Q: The target is RNase P/RNase MRP subunit p30 from Pseudoxanthomonas.

Target sequence: MNGKKPATPRPDRGYLITEDSQRQLRRMAEQFQLAAVLIAPRSAQDDTIRIPVHVLPVTELLYDHARHLRRILNTAHHIFLDGKQR

Starting minibinder: MEEAFLSPSARRFLESFKEGLKQYFKGLKGKSKEERKKEMEKYAEKIKKTFGPGLSPAMIRIIDELLAEVFAEL

Structure prediction before any mutation:
């Protein structure tokens, strides 16, 4: 345990994710944006058109994304720990 | 639709939203088929003008395909 030193905080802290995890994050972000665009209230420009939105598919989407995000975070943490930062 | 881009839950959401669009535009009271299609065209134009600048080409294509499917059923 001799090499650990944050002499200057030139970010010695971080996480590495795989390229596959990065692609998953990008796809999830795009799916969030797509859903938000479709559901967004048009209060500023179009209050007269209201598309019915079923709550269950929205909650399933959010639930699945939260689960995927947690998996990616756990994998990133696991990769960083296996990098033997100990 | 570009199914390789979408997760299963995202696909189910889009199918549900598509049905909501059909319900709304088919249910416009006192409107002919031609009038409903014109209202749908106004909606499609507005959503693309309002939100299009912030969307990726893949997302715009998904929206276009979804709207075209609804439009064909009006």
């Amino acid at each position: 345990m001799n090499g650990k030193k944050p002499a200057t905080p030139r970010p010695d802290r971080g996480y590495l994710i795989t390229e596959d995890s990065q692609r998953q994050l990008r796809r999830m972000a795009e799916q969030f944006q797509l859903a938000a665009v479709l559901i967004a209230p048009r209060s500023a420009q179009d209050d007269t058109i209201r598309i019915p939105v079923h709550v269950l598919p929205v909650t399933e989407l959010l639930y699945d994304h939260a689960r995927h995000l947690r998996r990616i975070l756990n994998t990133a943490h696991h990769i960083f720990l296996d990098g033997k930062q100990r | 639709m570009e199914e390789a881009f979408l997760s299963p839950s995202a696909r189910r959401f889009l199918e549900s939203f598509k049905e909501g669009l059909k319900q709304y535009f088919k249910g416009l009271k006192g409107k002919s088929k031609e009038e409903r299609k014109k209202e749908m065209e106004k909606y499609a134009e507005k959503i693309k003008k309002t939100f299009g600048p912030g969307l990726s080409p893949a997302m715009i294509r998904i929206i276009d395909e979804l709207l075209a499917e609804v439009f064909a059923e009006l």

All structures and binding effects here come from computation, not measurement.

In the first round, what does the binder mutation S7->M do?

A: The predicted effect is positive, and this design becomes the current lead. Serine 7, in the loop before helix 1, only hydrogen-bonds to target Q31. Methionine bonds to Q31 through its backbone and also lies against target D64, H65 and H68. Its longer, flexible side chain probably helps by covering surface that serine cannot reach.

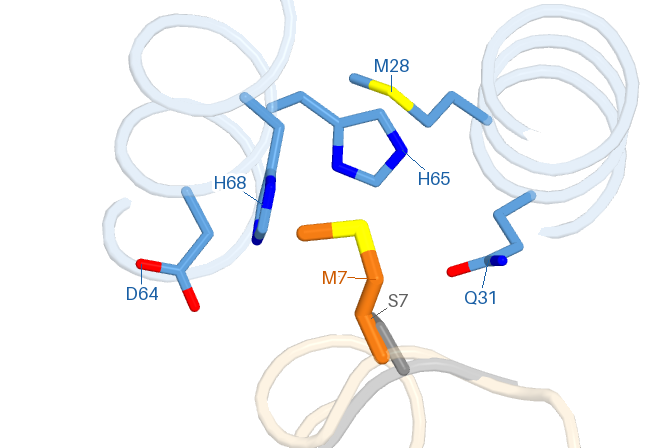
S7->M near target Q31, D64, H65 and H68, with the old side chain gray, the new one orange and target residues blue. Throughout, dashed lines are the polar contacts of just the one model drawn; some don't hold up in repeat predictions, and the text doesn't count them.

Q: What about L6->T in that loop, with F13->Y in helix 1?

A: Computed binding goes down sharply, so both are dropped. Binder L6 rests on target Q31, while threonine makes no lasting contact. Y13 stays against target A35, I39 and V58 and adds a hydrogen bond to the A35 backbone. A hydroxyl may be costly in such a greasy site, but either mutation could be responsible.

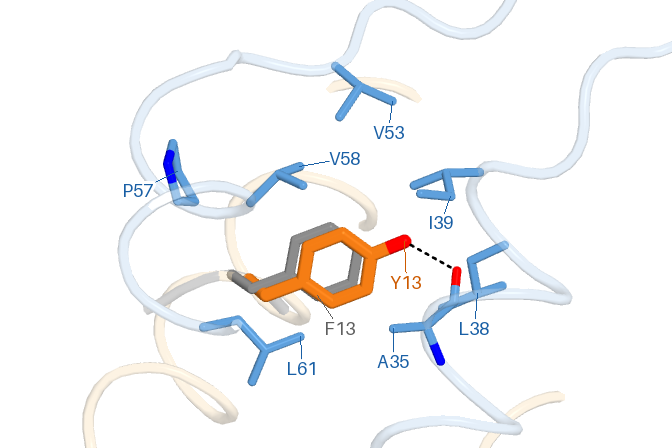
F13->Y among target A35, L38, I39, V58 and L61.

Q: And S9->V in helix 1, with L55->F in the loop after helix 2?

A: This is expected to be a weaker binder, and the current lead stands. Valine touches target L61 and D64 but cannot form serine's hydrogen bond to D64. F55 meets the same target residues as leucine, Q33 and V37. The lost bond is a plausible cause, though it is not tested alone.

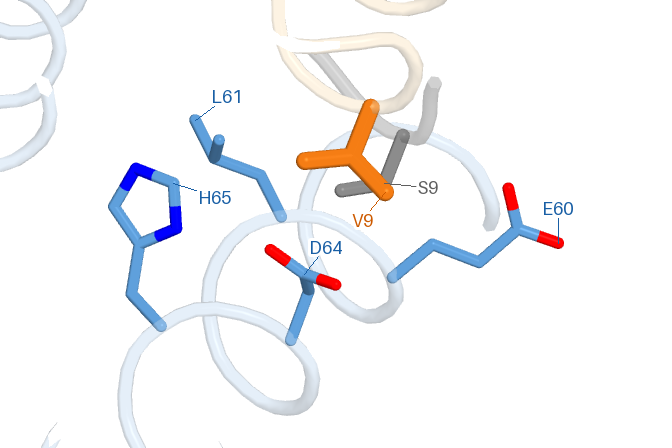
S9->V beside target E60, L61 and D64.

Q: How does L6->A fare with F17->R in helix 1?

A: The pair is computed to be strongly unfavorable and is discarded. Alanine loses the contact with target Q31. Binder F17 sits against target L38, I51 and V53; arginine keeps only L38 of these, while bonding to the L38 and P52 backbones. Those bonds may not repay placing a charge in a hydrophobic patch.

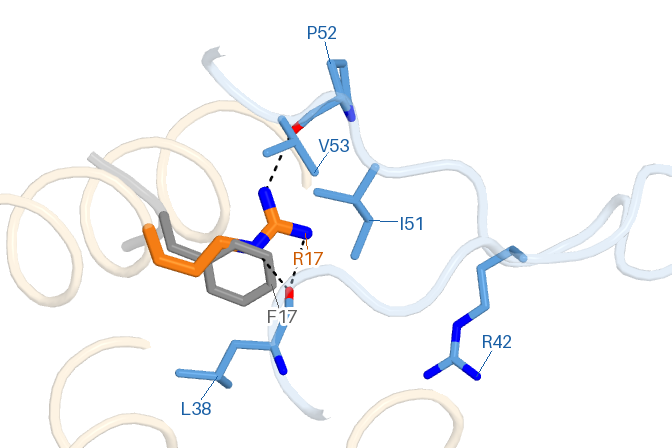
F17->R near target L38, I51, P52 and V53.

Q: Suppose F5->W in the opening loop, F17->K and Y24->W in helix 1, and Y43->V in helix 2 come together?

A: Computed binding goes down, so none is kept. W5 engages target R27 and Q31, which F5 only grazes. However, K17 leaves target I51 and V53, W24 loses tyrosine's bond to the target T48 backbone, and V43 gives up target L38, P41 and I49. Together these losses probably outweigh the gain.

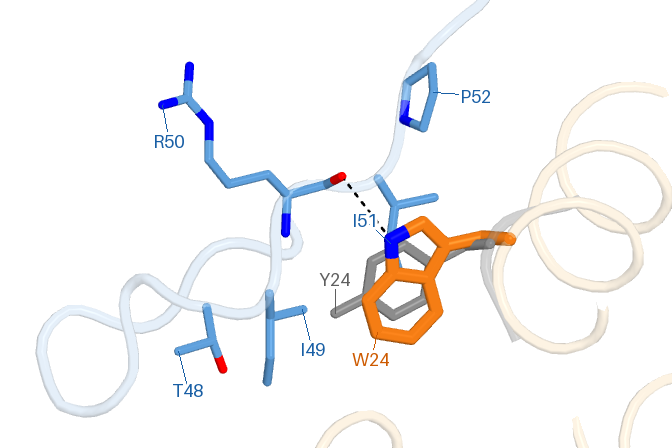
Y24->W beside target T48, I49, R50 and I51.

Q: What follows from S16->A, F17->L and Y24->S in helix 1, plus L55->I?

A: The predicted effect is strongly negative, leaving the current lead in place. A16 still touches target P57, but L17 reaches only target L38. S24 trades tyrosine's packing along target I49 to I51 for a bond to the R50 backbone, and I55 comes away from target Q33 and V37. Reduced packing is the likely cost, with no single mutation to blame.

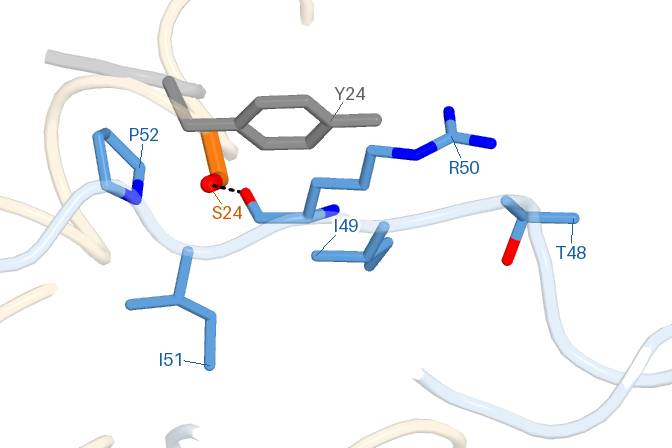
Y24->S near target I49, R50 and I51.

Q: What about A10->M in helix 1 and F51->R in helix 2?

A: The design is expected to be a stronger binder and becomes the current lead. Alanine hardly reaches the target, whereas methionine fills the space among target Q31, L34, A35 and L61. R51 preserves phenylalanine's packing on target V37 and A40 and bonds to the P41 backbone, despite the like charge of target R42 nearby. Better filling and the new bond could both contribute.

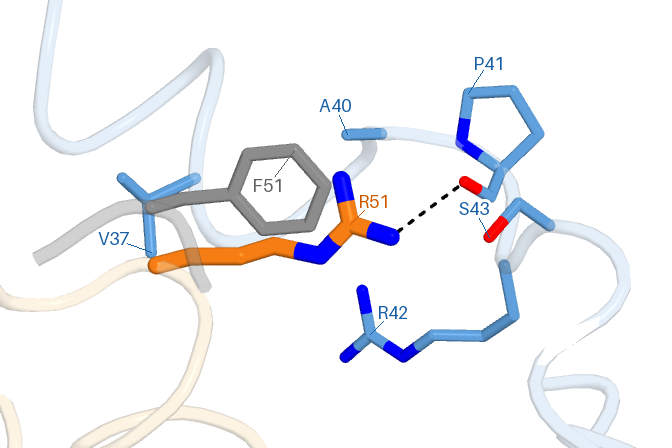
F51->R beside target V37, A40, P41 and R42.

Q: And G20->S, L21->M and Y24->E in helix 1, with I63->L in helix 3?

A: Computed binding goes up, and all four are carried forward in the current lead. Where glycine made little contact, S20 hydrogen-bonds to the target P52 backbone. E24 lies against target I51 and P52, in place of tyrosine's I49 to I51, and binder L28 now touches I49. M21 and L63 keep their respective target partners, I51 and L34. The serine bond may help, but the credit belongs to the group.

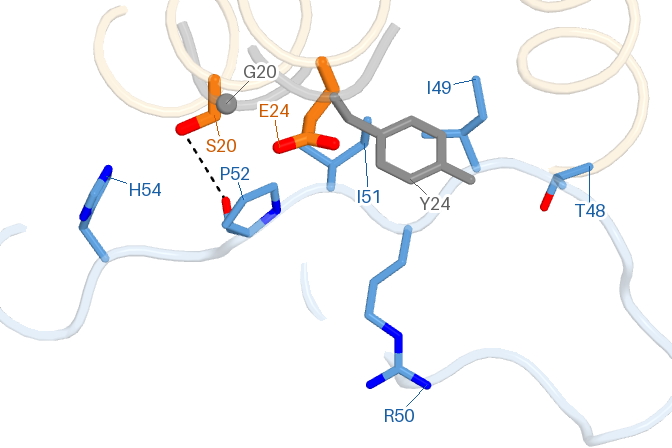
Y24->E and G20->S near target I49, R50, I51 and P52.

Q: What happens with R12->Q, L14->H and F25->N in helix 1, and S56->L in the loop before helix 3?

A: This is expected to be a much weaker binder, so it is set aside. Q12 loses arginine's salt bridge to target E60, and N25 loses phenylalanine's packing on target I49. Position 14 remains marginal to the interface, and position 56 still touches target E30. The lost charge pair and hydrophobic contact are the likeliest causes.

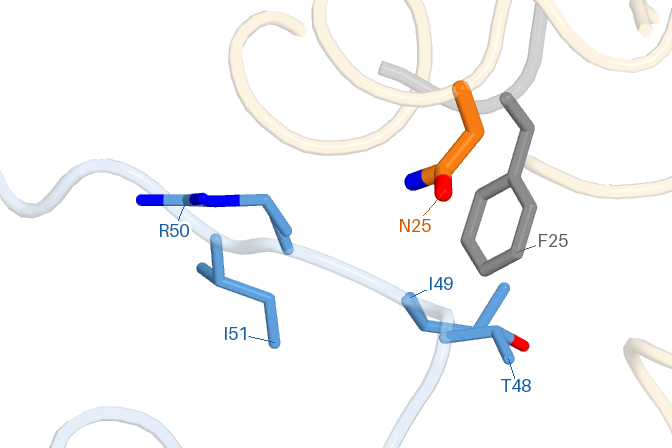
F25->N near target I49, R50 and I51.

Q: How about I47->T alone, in helix 2?

A: The predicted effect is neutral, and the current lead keeps isoleucine. Threonine exchanges packing on target V37 for a hydrogen bond to target R42, apparently an even trade.

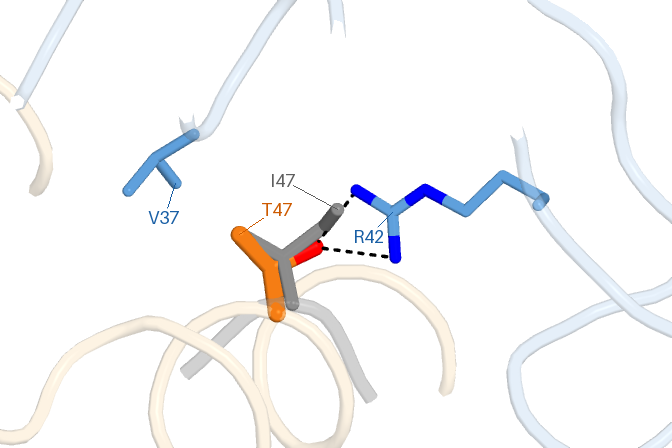
I47->T with target V37 and R42.

Q: What of K31->L, in the loop after helix 1, with R36->K in helix 2?

A: Computed binding stays about level, and neither is adopted. Neither binder position has a steady target contact before or after, which probably explains the tolerance.

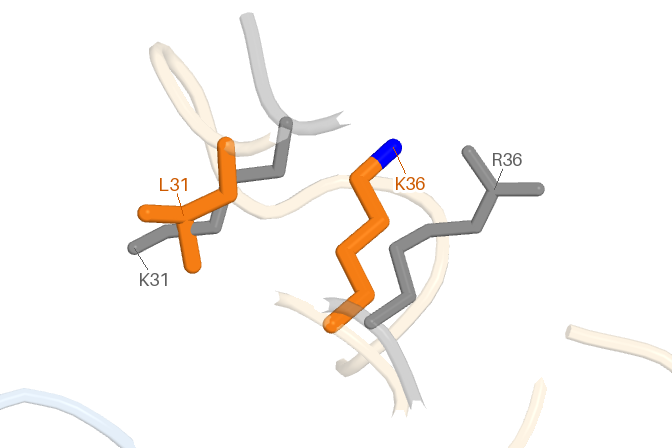
K31->L and R36->K, with no target residue close enough to draw.

Q: What does F5->G do in the opening loop?

A: The design is expected to bind about as well, and the current lead is unchanged. Glycine loses the ring's contact with target R27 but retains the backbone hydrogen bond to target Q31. The ring therefore seems to add little.

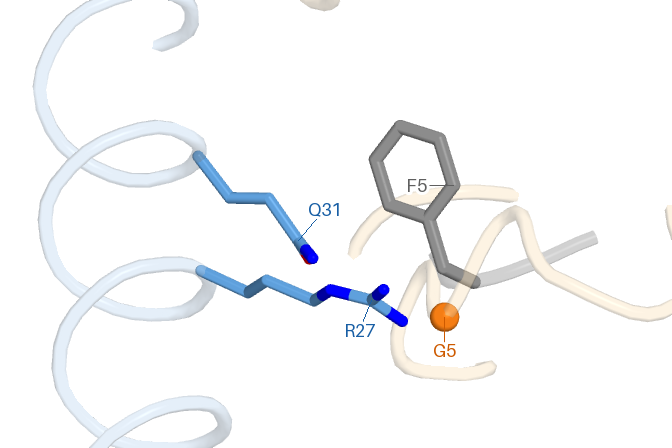
F5->G beside target R27 and Q31.

Q: And R36->K by itself?

A: It is computed to be neutral and is not kept. Both side chains are positive, and neither engages the target. Binder R51 loses its bond to the target P41 backbone, at no evident cost.

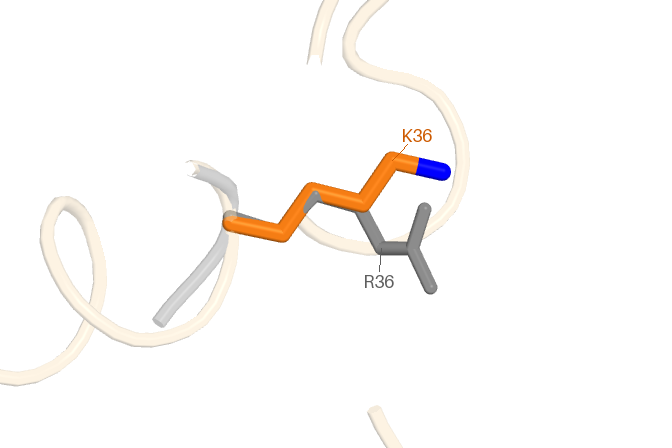
R36->K, with no target residue near enough to show.

Q: What about S56->A, just before helix 3?

A: Computed binding hardly moves, so serine stays. Alanine touches target E30 just as serine does, suggesting that the hydroxyl is dispensable.

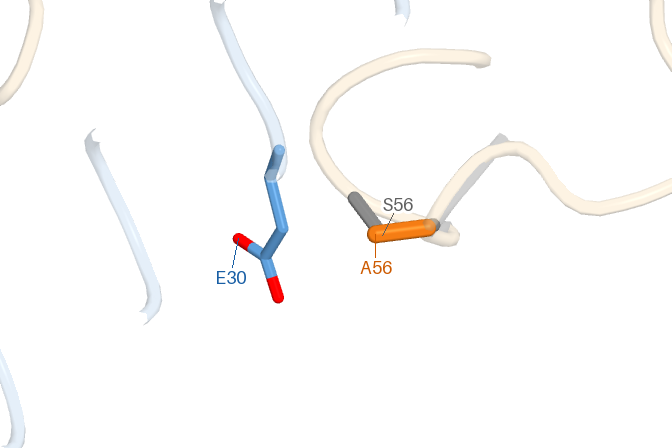
S56->A beside target E30.

Q: How do M7->K in the opening loop and G54->A at the end of helix 2 fare?

A: The predicted effect is about nil, and the current lead holds. Lysine keeps methionine's backbone bond to target Q31 and packing on D64 and H65. It adds a salt bridge to D64 and a hydrogen bond to H68, but approaches positively charged target R71. A54 settles against target Q33, which glycine only brushes. Gains and costs may cancel, and a long side chain at 7 seems acceptable with or without a charge.

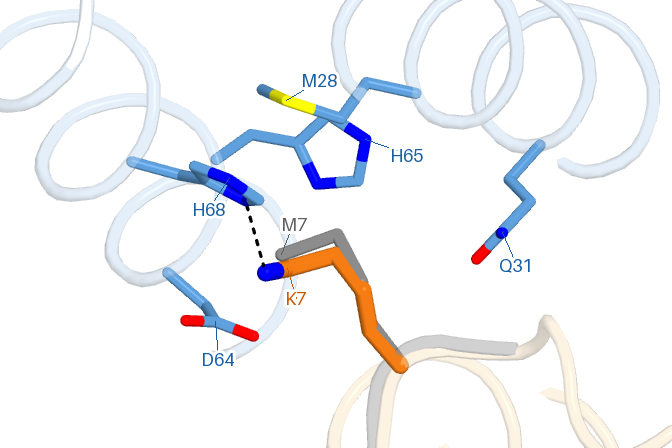
M7->K near target Q31, D64, H65 and H68.

Q: What happens with I62->A in helix 3?

A: Computed binding is essentially unchanged, and isoleucine is retained. Alanine nearly loses touch with target L34. Binder M10, L55, M59 and L63 also cover L34 in the current lead, perhaps making this contact redundant.

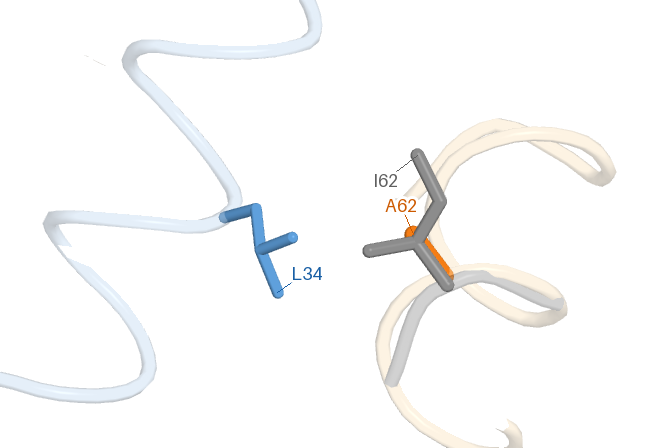
I62->A next to target L34.

Q: And M10->L with F13->Y, both in helix 1?

A: The combination is computed to be unfavorable and is not carried forward. Leucine holds target Q31 and L61 but loses methionine's reach to L34 and A35. Y13 keeps the ring's packing and again bonds to the target A35 backbone. Poorer filling at 10 or a buried hydroxyl at 13 could be the cause.

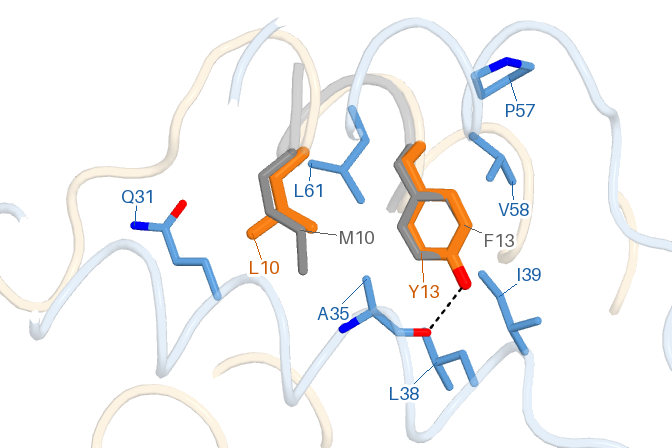
F13->Y and M10->L among target Q31, A35, L38, I39 and L61.

Q: What does E41->Q do in helix 2?

A: The predicted effect is negligible, so glutamate remains. Neither residue makes steady contact with the target, and removing this charge seems immaterial.

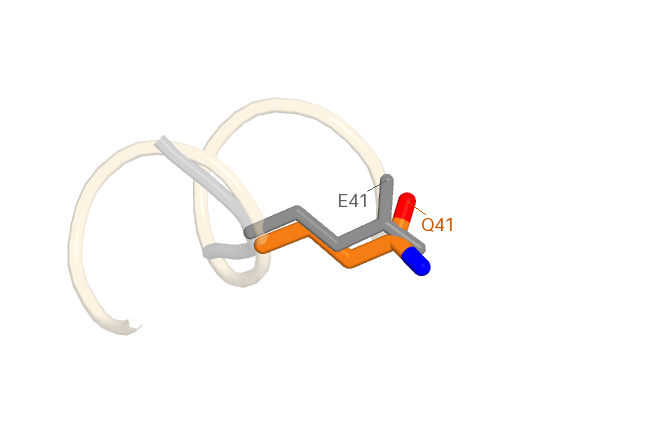
E41->Q, with no target residue within drawing range.

Q: And K26->R in helix 1?

A: Expected binding is much the same, and the current lead stands. The swap conserves a positive charge at a position with no lasting target contact.

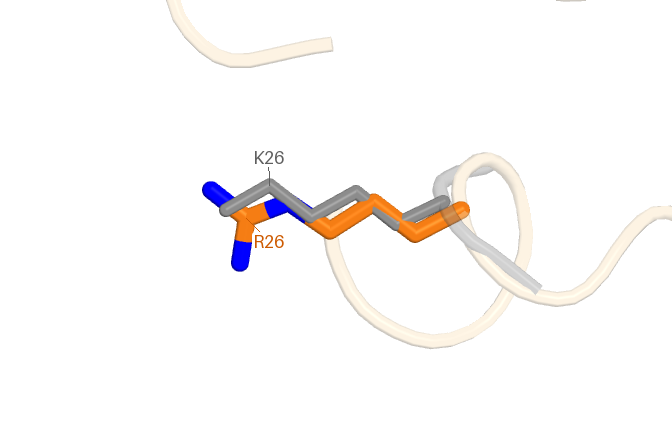
K26->R, with no target residue close enough to draw.

Q: Which design is best overall?

A: The one from round 8, carrying S7->M, A10->M, G20->S, L21->M, Y24->E, F51->R and I63->L. It is expected to be a much stronger binder than the start, and its interface is modelled with confidence.

Final sequence: MEEAFLMPSMRRFLESFKESMKQEFKGLKGKSKEERKKEMEKYAEKIKKTRGPGLSPAMIRILDELLAEVFAEL

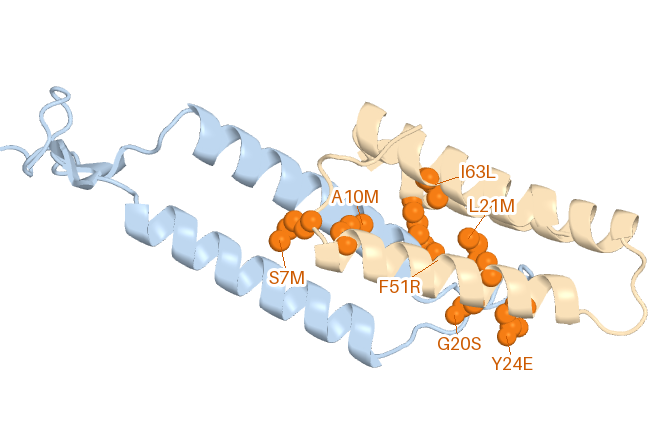
The final complex, with the target pale blue, the binder pale orange and side chains that differ from the start as orange spheres.

Q: What does this target want from a binder?

A: The predictions favor a hydrophobic face along binder helix 1: methionine at 10 against target L34, A35 and L61, phenylalanine at 13 against A35, L38, I39 and V58, and phenylalanine at 17 against L38, I51 and V53. M21 and F25 extend that face to target I51 and I49. Just before the helix, they favor L6 on target Q31 and a long side chain at 7 reaching target D64, H65 and H68. Position 7 gives the only gain traced to a single mutation.

Around this core, the favored design places polar groups where they have partners: binder S9 with target D64, R12 with E60, S20 with the P52 backbone, and R51 with the backbone of V37, A40 and P41. Binder L55, M59 and L63 cover target L34.

The predictions argue against charged or smaller residues at 17, tyrosine at 13, shorter side chains at 6 and 10, and giving up the contacts of S9, R12 or F25, although each warning rests on combined mutations. Binder positions 5, 47, 56 and 62 tolerate the smaller residues tried, and the changes tried away from the interface bring no computed gain.